A nanobody and its variants against the protein Q8C9A2

Target sequence, from UniProt entry Q8C9A2: PPEETLSLWKGEQARLKARVVDRDTEAWQRDPSFSGLQKVGGVDVSFVKGDSVRACASLVVLSYPELKVVYEDSRMVGLKAPYVSGFLAFREVPFLVELVQRLQEKEPDLMPQVVLVDGNGVLHQRGFGVACHLGVLTELPCIGVAKKLLQVDGLENNALHKEKIVLLQAGGDTFPLIGSSGTVLGMALRSHDHSTKPLYVSVGHRISLEVAVRLTHHCCRFRIPEPIRQADIRSREYI

Starting nanobody (VHH) sequence: QVQLQESGGGLVQAGGSLRLSCTTSGFTFSSHHFSWFRQAPGEEREFVGEISKSGDLIEYADSVKGRFTISRDNAKNTFYLQMNSLKTEDTAVYYCARDFVKSSGFGYDNWFDPWGQGTQVTVSS

Computed backbone of the complex, before any changes:
């Protein structure tokens, strides 16, 4: 894309980043058992193989703690923005915002109290990943859950990192992702007793890292949290 | 009982050097990763660096990279922080800590256990 577009996107990320809240803002977040949490959302954008324009965006809402799907909305969408590393959210977030808007119009009582997003939050080249972007635009608490380590701020998937992963023994075990800047960017989480590949959890918006990690773990019947897993399933059914 | 104890702190002029030691007891030293942190008054603890159990992988915070060196001596159950080209902003209480990857809690006091008592490093201009 043109240099002017990248400059505008960097400026927009910086402007929106100022609105990120990386602390707990909801009463249920402060309760040890998450009392008051009843609805957890998950989102996904899945691309048609070999097609740079068509994708399916899905939003699901699950009951908590039962993790049963109570709402789903999947739409084929036309991508307008090119893929650029560090700016992926500009391709995806407008459609996710539309899905949230549609939920508010159709079934407002099912609005989720937190959304798990397949991708990073503050663990990002400019501290503003897709989970931050969606969170700020919707003002919903959002958690970034990535399947691979984003190698920023001195974080590397090197032998030391792999040794730390081996020491995670049980579901719920974690270690901090401390960048060379000294910032805690997220946590590596062993999400399930039988999963050896960790998840990388980071704050999106209106949630502390501690609560984000605990909730992500509680949503995992498999390696991938159920809200994200169910959104992915719905998207793949359309494509 | 599981213990870590720092030594080697003191007063030094800017541009000078100090070597800190962390002596450990009560556990199998060679099986663990270790870290150095520091804390200036009114600040949170700041990561300084980390050494793997093998000693082959060492990571440093940007603020100290190129000036500080971490090493370990498994025969003495001790690991070290060699600080060169010291600056006034390096003034802090320095802590050693054992990496604790099975913590169920959150925060530095849960991710690293045990911690040493700390040793003061003061860099005068």
């Amino acid at each position: 894309p043109p240099e002017e577009t990248l400059s505008l996107w960097k400026g927009e990320q910086a402007r929106l980043k100022a609105r990120v809240v990386d602390r707990d803002t909801e009463a249920w977040q402060r309760d040890p058992s998450f009392s008051g949490l009843q609805k957890v959302g998950g989102v996904d954008v899945s691309f048609v193989k070999g097609d740079s324009v068509r994708a399916c965006a899905s939003l699901v809402v699950l009951s908590y703690p039962e993790l049963k799907v109570v709402y789903e909305d999947s739409r084929m969408v036309g991508l307008k923005a090119p893929y650029v590393s560090g700016f992926l959210a500009f391709r995806e977030v407008p459609f996710l915002v539309e899905l949230v808007q549609r939920l508010q119009e159709k079934e407002p009582d099912l609005m989720p109290q937190v959304v798990l997003v397949d991708g990073n939050g503050v663990l990002h080249q400019r501290g503003f990943g897709v989970a931050c972007h969606l969170g700020v635009l919707t003002e919903l608490p959002c958690i970034g859950v990535a399947k691979k380590l984003l190698q920023v701020d001195g974080l590397e998937n090197n032998a030391l990192h792999k040794e730390k992963i081996v020491l995670l023994q049980a579901g719920g075990d974690t270690f901090p992702l401390i960048g060379s800047s000294g910032t805690v960017l997220g946590m590596a989480l062993r999400s399930h007793d039988h999963s050896t590949k960790p998840l990388y959890v980071s704050v999106g918006h209106r949630i502390s890292l501690e609560v984000a990690v605990r909730l992500t773990h509680h949503c995992c019947r498999f390696r991938i949290p159920e809200p994200i897993r169910q959104a992915d399933i719905r998207s793949r059914e359309y494509i | 009982q599981v213990q870590l104890q720092e030594s080697g702190g003191g007063l030094v002029q800017a541009g000078g050097s100090l070597r800190l030691s962390c002596t450990t007891s009560g556990f199998t030293f060679s099986s663990h990763h270790f870290s150095w942190f520091r804390q200036a008054p009114g600040e949170e603890r700041e990561f300084v660096g980390e050494i793997s159990k093998s000693g082959d992988l060492i990571e440093y915070a940007d603020s100290v990279k190129g000036r500080f060196t971490i090493s370990r001596d498994n025969a003495k159950n001790t690991f070290y922080l060699q600080m060169n080209s010291l600056k006034t902003e390096d003034t802090a209480v320095y802590y050693c800590a054992r990496d604790f990857v099975k913590s169920s809690g959150f925060g530095y006091d849960n991710w690293f256990d045990p911690w040493g008592q700390g040793t003061q490093v003061t860099v005068s201009s």

The site includes a target helix carrying Ala159, Leu160, Glu163, Lys164 and Leu167, a nonpolar strand surface formed by Pro176, Ile178 and Met187, and a second helix carrying Leu209 and Glu210. The nanobody's CDR1 and CDR2 loops face the first helix, while CDR3 reaches across the strands to the second. Residues are numbered sequentially along each chain, not by an antibody scheme. All structures, and all verdicts on how a mutation affects binding, come from computation rather than measurement. Each mutant is compared with the reference, the best design up to that point.

The first mutant, p.Trp111Asp, changes a CDR3 tryptophan that rests on target Pro176, Val184 and Met187. It is predicted to be deleterious, and the starting design remains the reference. The mutant cannot be placed on the target with confidence. A short, charged side chain is probably a poor substitute for a broad ring on this nonpolar patch.

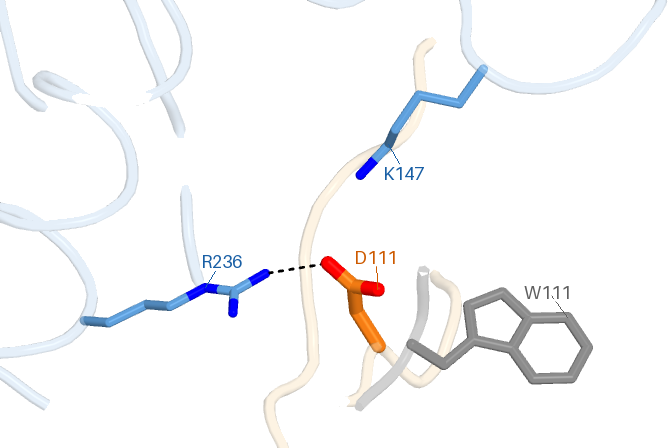
The p.Trp111Asp site, with the old binder laid onto the new pose, the old side chain gray, the new one orange, and target Lys147 and Arg236 blue. These views use one predicted model apiece and draw its polar contacts as dashes; only those that persist from model to model count as bonds in the text.

Also in CDR3, p.Phe106Trp enlarges a ring lying against target Met187, Leu209 and Glu210. The calculation favors it, and Trp106 is carried forward. The tryptophan touches the same three residues, so the gain may come from covering them more fully.

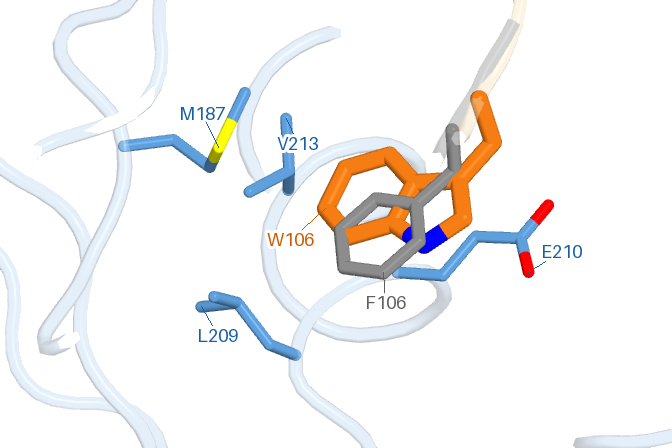
The p.Phe106Trp site with target Met187, Leu209, Glu210 and Val213.

In CDR1, p.His32Trp is paired with p.His33Tyr. Binder His32 has no steady target contact, whereas His33 sits against target Leu160 and Glu163. The pair underperforms badly in silico and is dropped. No reliable pose emerges. Tyrosine may be too large for the space beside the helix, but its effect cannot be separated from that of the tryptophan.

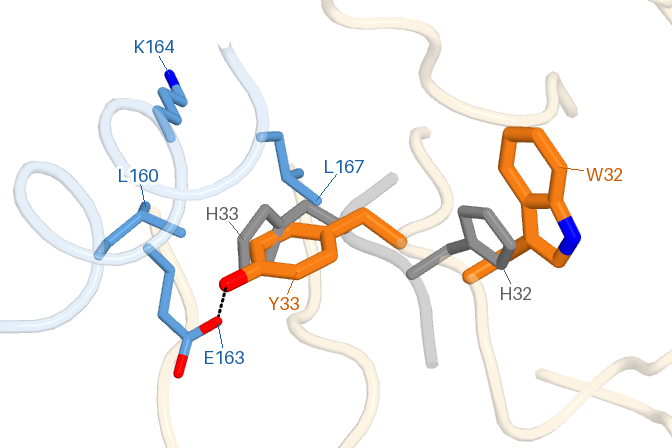
The p.His33Tyr and p.His32Trp sites with target Leu160, Glu163, Lys164 and Leu167.

The next mutant combines p.His32Phe with p.Lys53His, which replaces a CDR2 lysine lying against target Glu163. It is strongly disfavored by the calculation, and the reference stands. Its placement is uncertain. Losing a positive charge beside a glutamate is a plausible cost, although position 32 could also contribute.

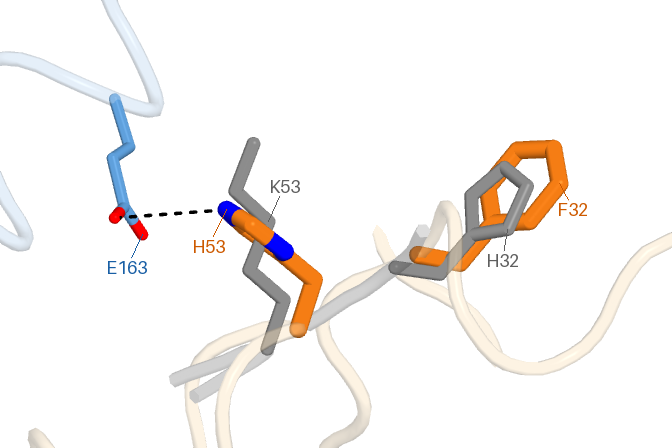
The p.Lys53His and p.His32Phe sites with target Glu163.

Another pairing joins p.His32Tyr to p.Leu57Thr, where the CDR2 leucine touches target Asn158, Ala159 and Leu160. This mutant is predicted to bind more tightly and becomes the reference. Tyr32, like the histidine before it, makes no steady target contact, and Thr57 reaches only Leu160. The contacts do not explain the gain, and neither mutation can be credited alone.

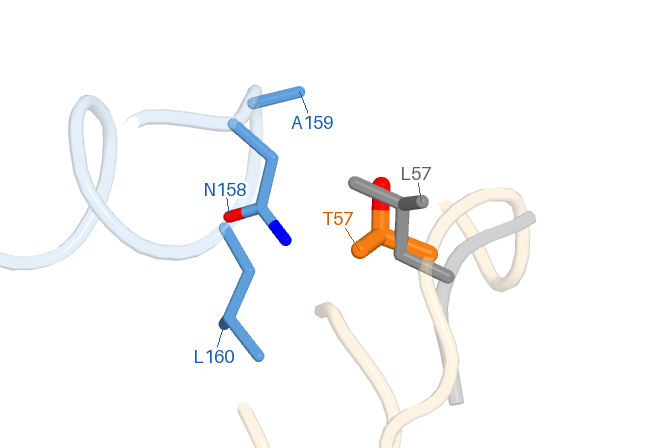
The p.Leu57Thr site with target Asn158, Ala159 and Leu160.

The same positions change again with p.Tyr32His and p.Thr57Glu, restoring the histidine and replacing the threonine that touches target Leu160. The result is computed to be highly unfavorable, so Tyr32 and Thr57 stay. The model finds no dependable pose. Since His32 is tolerated in earlier references, suspicion falls on the new carboxylate beside a nonpolar leucine, though the reversion may add to the loss.

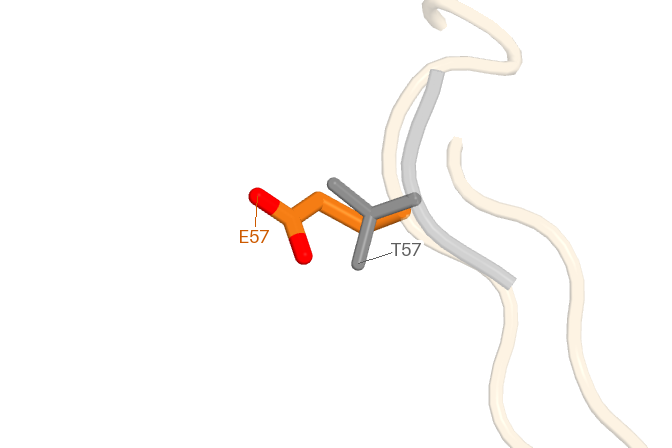
The p.Thr57Glu site, with the old binder laid onto the new pose and no target residue near enough to draw.

With p.Glu59Phe and p.Ser103Ile, two polar residues become nonpolar. Glu59 in CDR2 hydrogen-bonds to target Asn158 and leans on Leu160, while Ser103 in CDR3 only grazes target Gly172 and Asp173. The mutant is predicted to bind far more weakly and is set aside. Its new contacts cannot be read with confidence. A rigid ring might crowd the start of the helix, or the isoleucine might disturb CDR3.

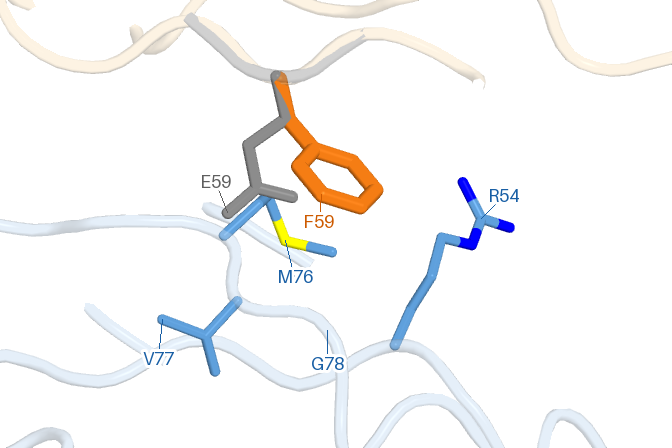
The p.Glu59Phe site with target Arg54, Met76, Val77 and Gly78, the old binder overlaid on the new pose.

The single mutation p.Tyr108Asn replaces a CDR3 ring that, in the current reference, rests on target Ile178. It is predicted to be strongly deleterious, and Tyr108 is retained. The complex has no well-defined arrangement. The small, polar asparagine presumably cannot replace the ring in covering nonpolar surface or supporting the loop.

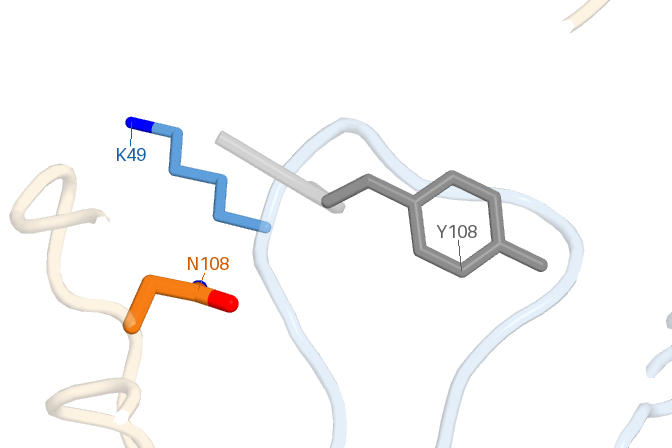
The p.Tyr108Asn site with target Lys49, the old binder overlaid on the new pose.

In CDR2, p.Glu50His changes a glutamate that touches target Leu160 and forms a salt bridge with Lys164. The calculation disfavors it by a wide margin, leaving the reference unchanged. No trustworthy pose results. Histidine carries no negative charge, so loss of the salt bridge is the likely cause.

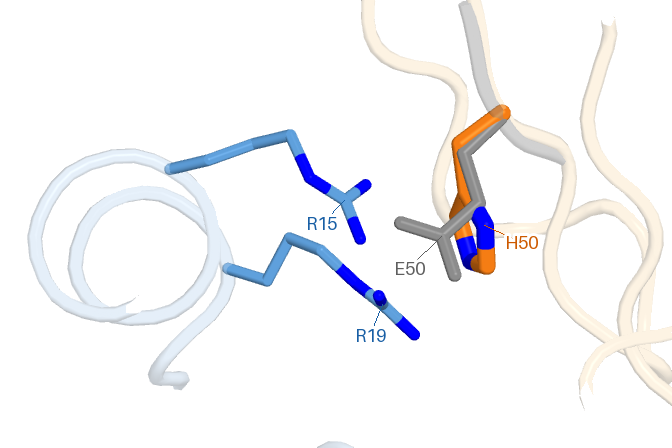
The p.Glu50His site with target Arg15 and Arg19, the old binder overlaid on the new pose.

Three mutations now come together: p.His33Val, p.Thr57Ile and p.Glu59Ala. All three old residues touch target Leu160, with His33 also meeting Glu163 and Glu59 hydrogen-bonding to Asn158. The mutant greatly outperforms the reference in silico, and all three mutations are carried forward. Val33 keeps both of the histidine's partners, Ile57 spans target Asn158, Ala159 and Leu160, and Ala59 gives up the hydrogen bond and merely brushes Leu160.

Elsewhere, binder Glu50 now nestles against target Lys164, Lys53 gains a backbone hydrogen bond with target Glu163, and Val101 reaches target Asp173. Binder Trp111 and Phe112 lose contact with target Val184 and Ile178, respectively. Compact nonpolar side chains around Leu160 may let the nanobody settle closer to the helix, but the share due to each mutation is unknown.

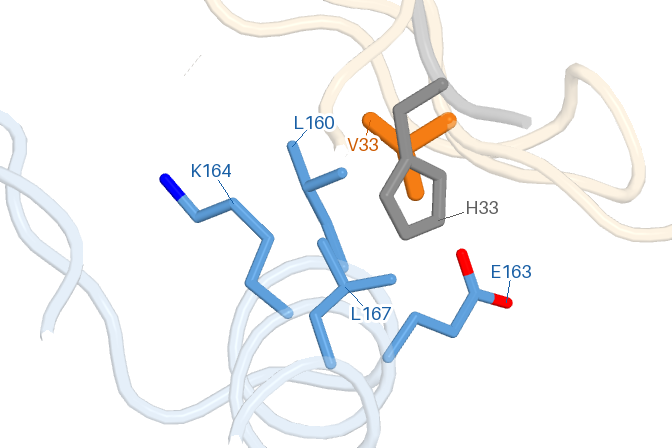
The p.His33Val site with target Leu160, Glu163, Lys164 and Leu167.

The mutations p.Glu50Ile and p.Ala59Tyr replace the salt-bridge partner of target Lys164 and the alanine at the edge of Leu160. Together they are computed to be very unfavorable, and neither is kept. Ile50 makes only glancing contact with Leu160 and Lys164. Tyr59 lies on Leu160 and hydrogen-bonds to target Asn158 and the backbone of Gly154 and Glu156. Binder Asp99 takes up a salt bridge with Lys164 and touches Leu167, but Ser104 leaves target Gly172 and Trp111 loses a hydrogen bond to target Thr174. New hydrogen bonds therefore do not guarantee a better prediction. Removing Glu50 is a likely cost, consistent with the histidine mutant there.

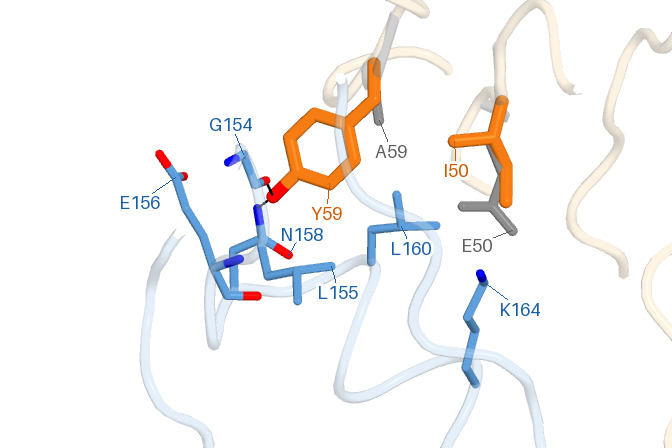
The p.Ala59Tyr and p.Glu50Ile sites with target Gly154, Leu155, Glu156, Asn158, Leu160 and Lys164.

Two side chains shorten in p.Val33Ala and p.Lys53Ser. The valine touches target Leu160 and Glu163, and the lysine lies along Glu163 and shares a backbone hydrogen bond with it. This mutant is predicted to bind more weakly, so the reference holds. Ala33 scarcely reaches its partners, while Ser53 keeps the backbone bond and adds another hydrogen bond to Glu163. Binder Ser104 gains contact with target Asp173, but Glu50 fits less snugly against Lys164. Reduced packing along the helix probably outweighs the additions.

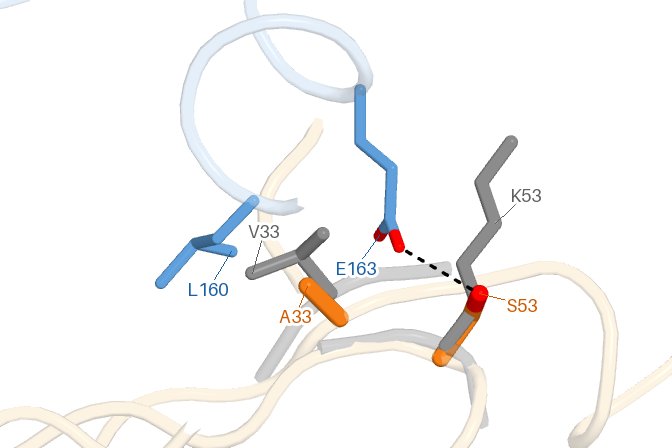
The p.Val33Ala and p.Lys53Ser sites with target Leu160 and Glu163.

Two side chains lengthen in p.Val33Tyr and p.Ser52Arg. Both old residues touch target Leu160, and the valine also meets Glu163. The pair is heavily disfavored by the calculation and is discarded. It has no convincing pose. Crowding at the helix would fit both Tyr33 mutants, though neither isolates that substitution.

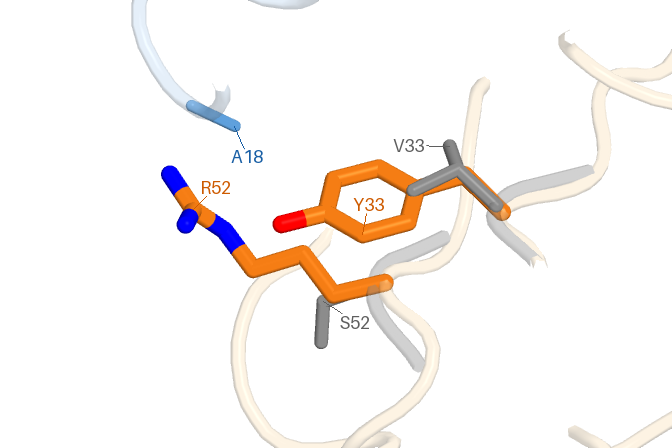
The p.Val33Tyr and p.Ser52Arg sites with target Ala18, the old binder overlaid on the new pose.

In CDR3, p.Val101Trp accompanies p.Trp111Leu. Val101 contacts target Leu167 and Asp173, while Trp111 covers target Pro176 and Met187 and hydrogen-bonds to Thr174. The mutant underperforms severely in silico and is not adopted. Its position on the target is unresolved. Leucine, like aspartate earlier, lacks the broad ring and side-chain hydrogen-bond donor of tryptophan, and the added bulk at position 101 may also interfere.

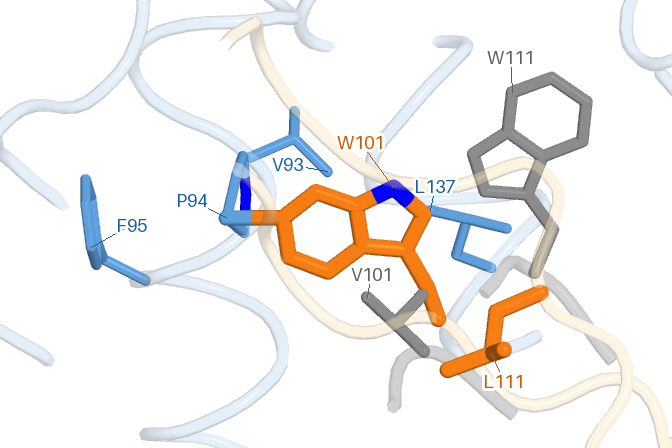
The p.Val101Trp and p.Trp111Leu sites with target Val93, Pro94, Phe95 and Leu137, the old binder overlaid on the new pose.

The best design overall differs from the start by p.His32Tyr, p.His33Val, p.Leu57Ile, p.Glu59Ala and p.Phe106Trp. It far outperforms the start in silico, and its interface is predicted with confidence.

Its sequence is: QVQLQESGGGLVQAGGSLRLSCTTSGFTFSSYVFSWFRQAPGEEREFVGEISKSGDIIAYADSVKGRFTISRDNAKNTFYLQMNSLKTEDTAVYYCARDFVKSSGWGYDNWFDPWGQGTQVTVSS

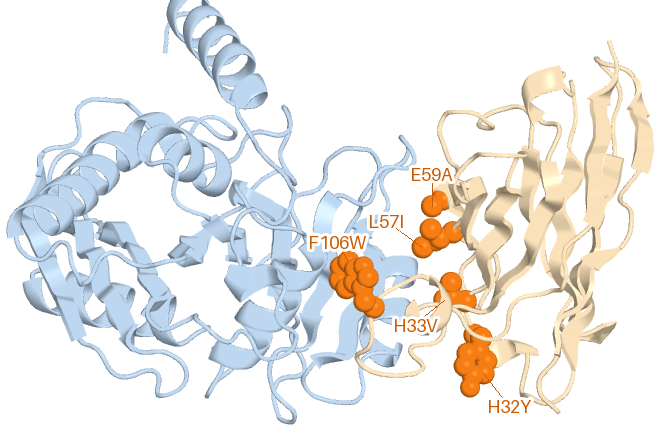
The whole final complex, with the target pale blue, the binder pale orange and side chains that differ from the start as orange spheres.

Around target Leu160, the predictions favor compact, mostly nonpolar binder residues: Val33, Ile57 and Ala59 as a set, alongside the small Ser52. They also favor complementary charges along that helix, with binder Glu50 paired to target Lys164 and binder Lys53 beside target Glu163. In CDR3 they favor large aromatics, with Trp106 on target Met187, Leu209, Glu210 and Val213, Trp111 on target Thr174, Pro176 and Met187, and tyrosine retained at 108. Binder Phe47 on target Ile178 and Asp62 at target Ser180 add framework contacts, but are untested.

The calculations argue against removing the charge at binder position 50 or putting small polar residues at 108 and 111. Less certainly, because the evidence comes from combined mutations, they disfavor bulky side chains at 33, 52, 59 and 101, a negative charge at 57, and shortening 33 and 53 together.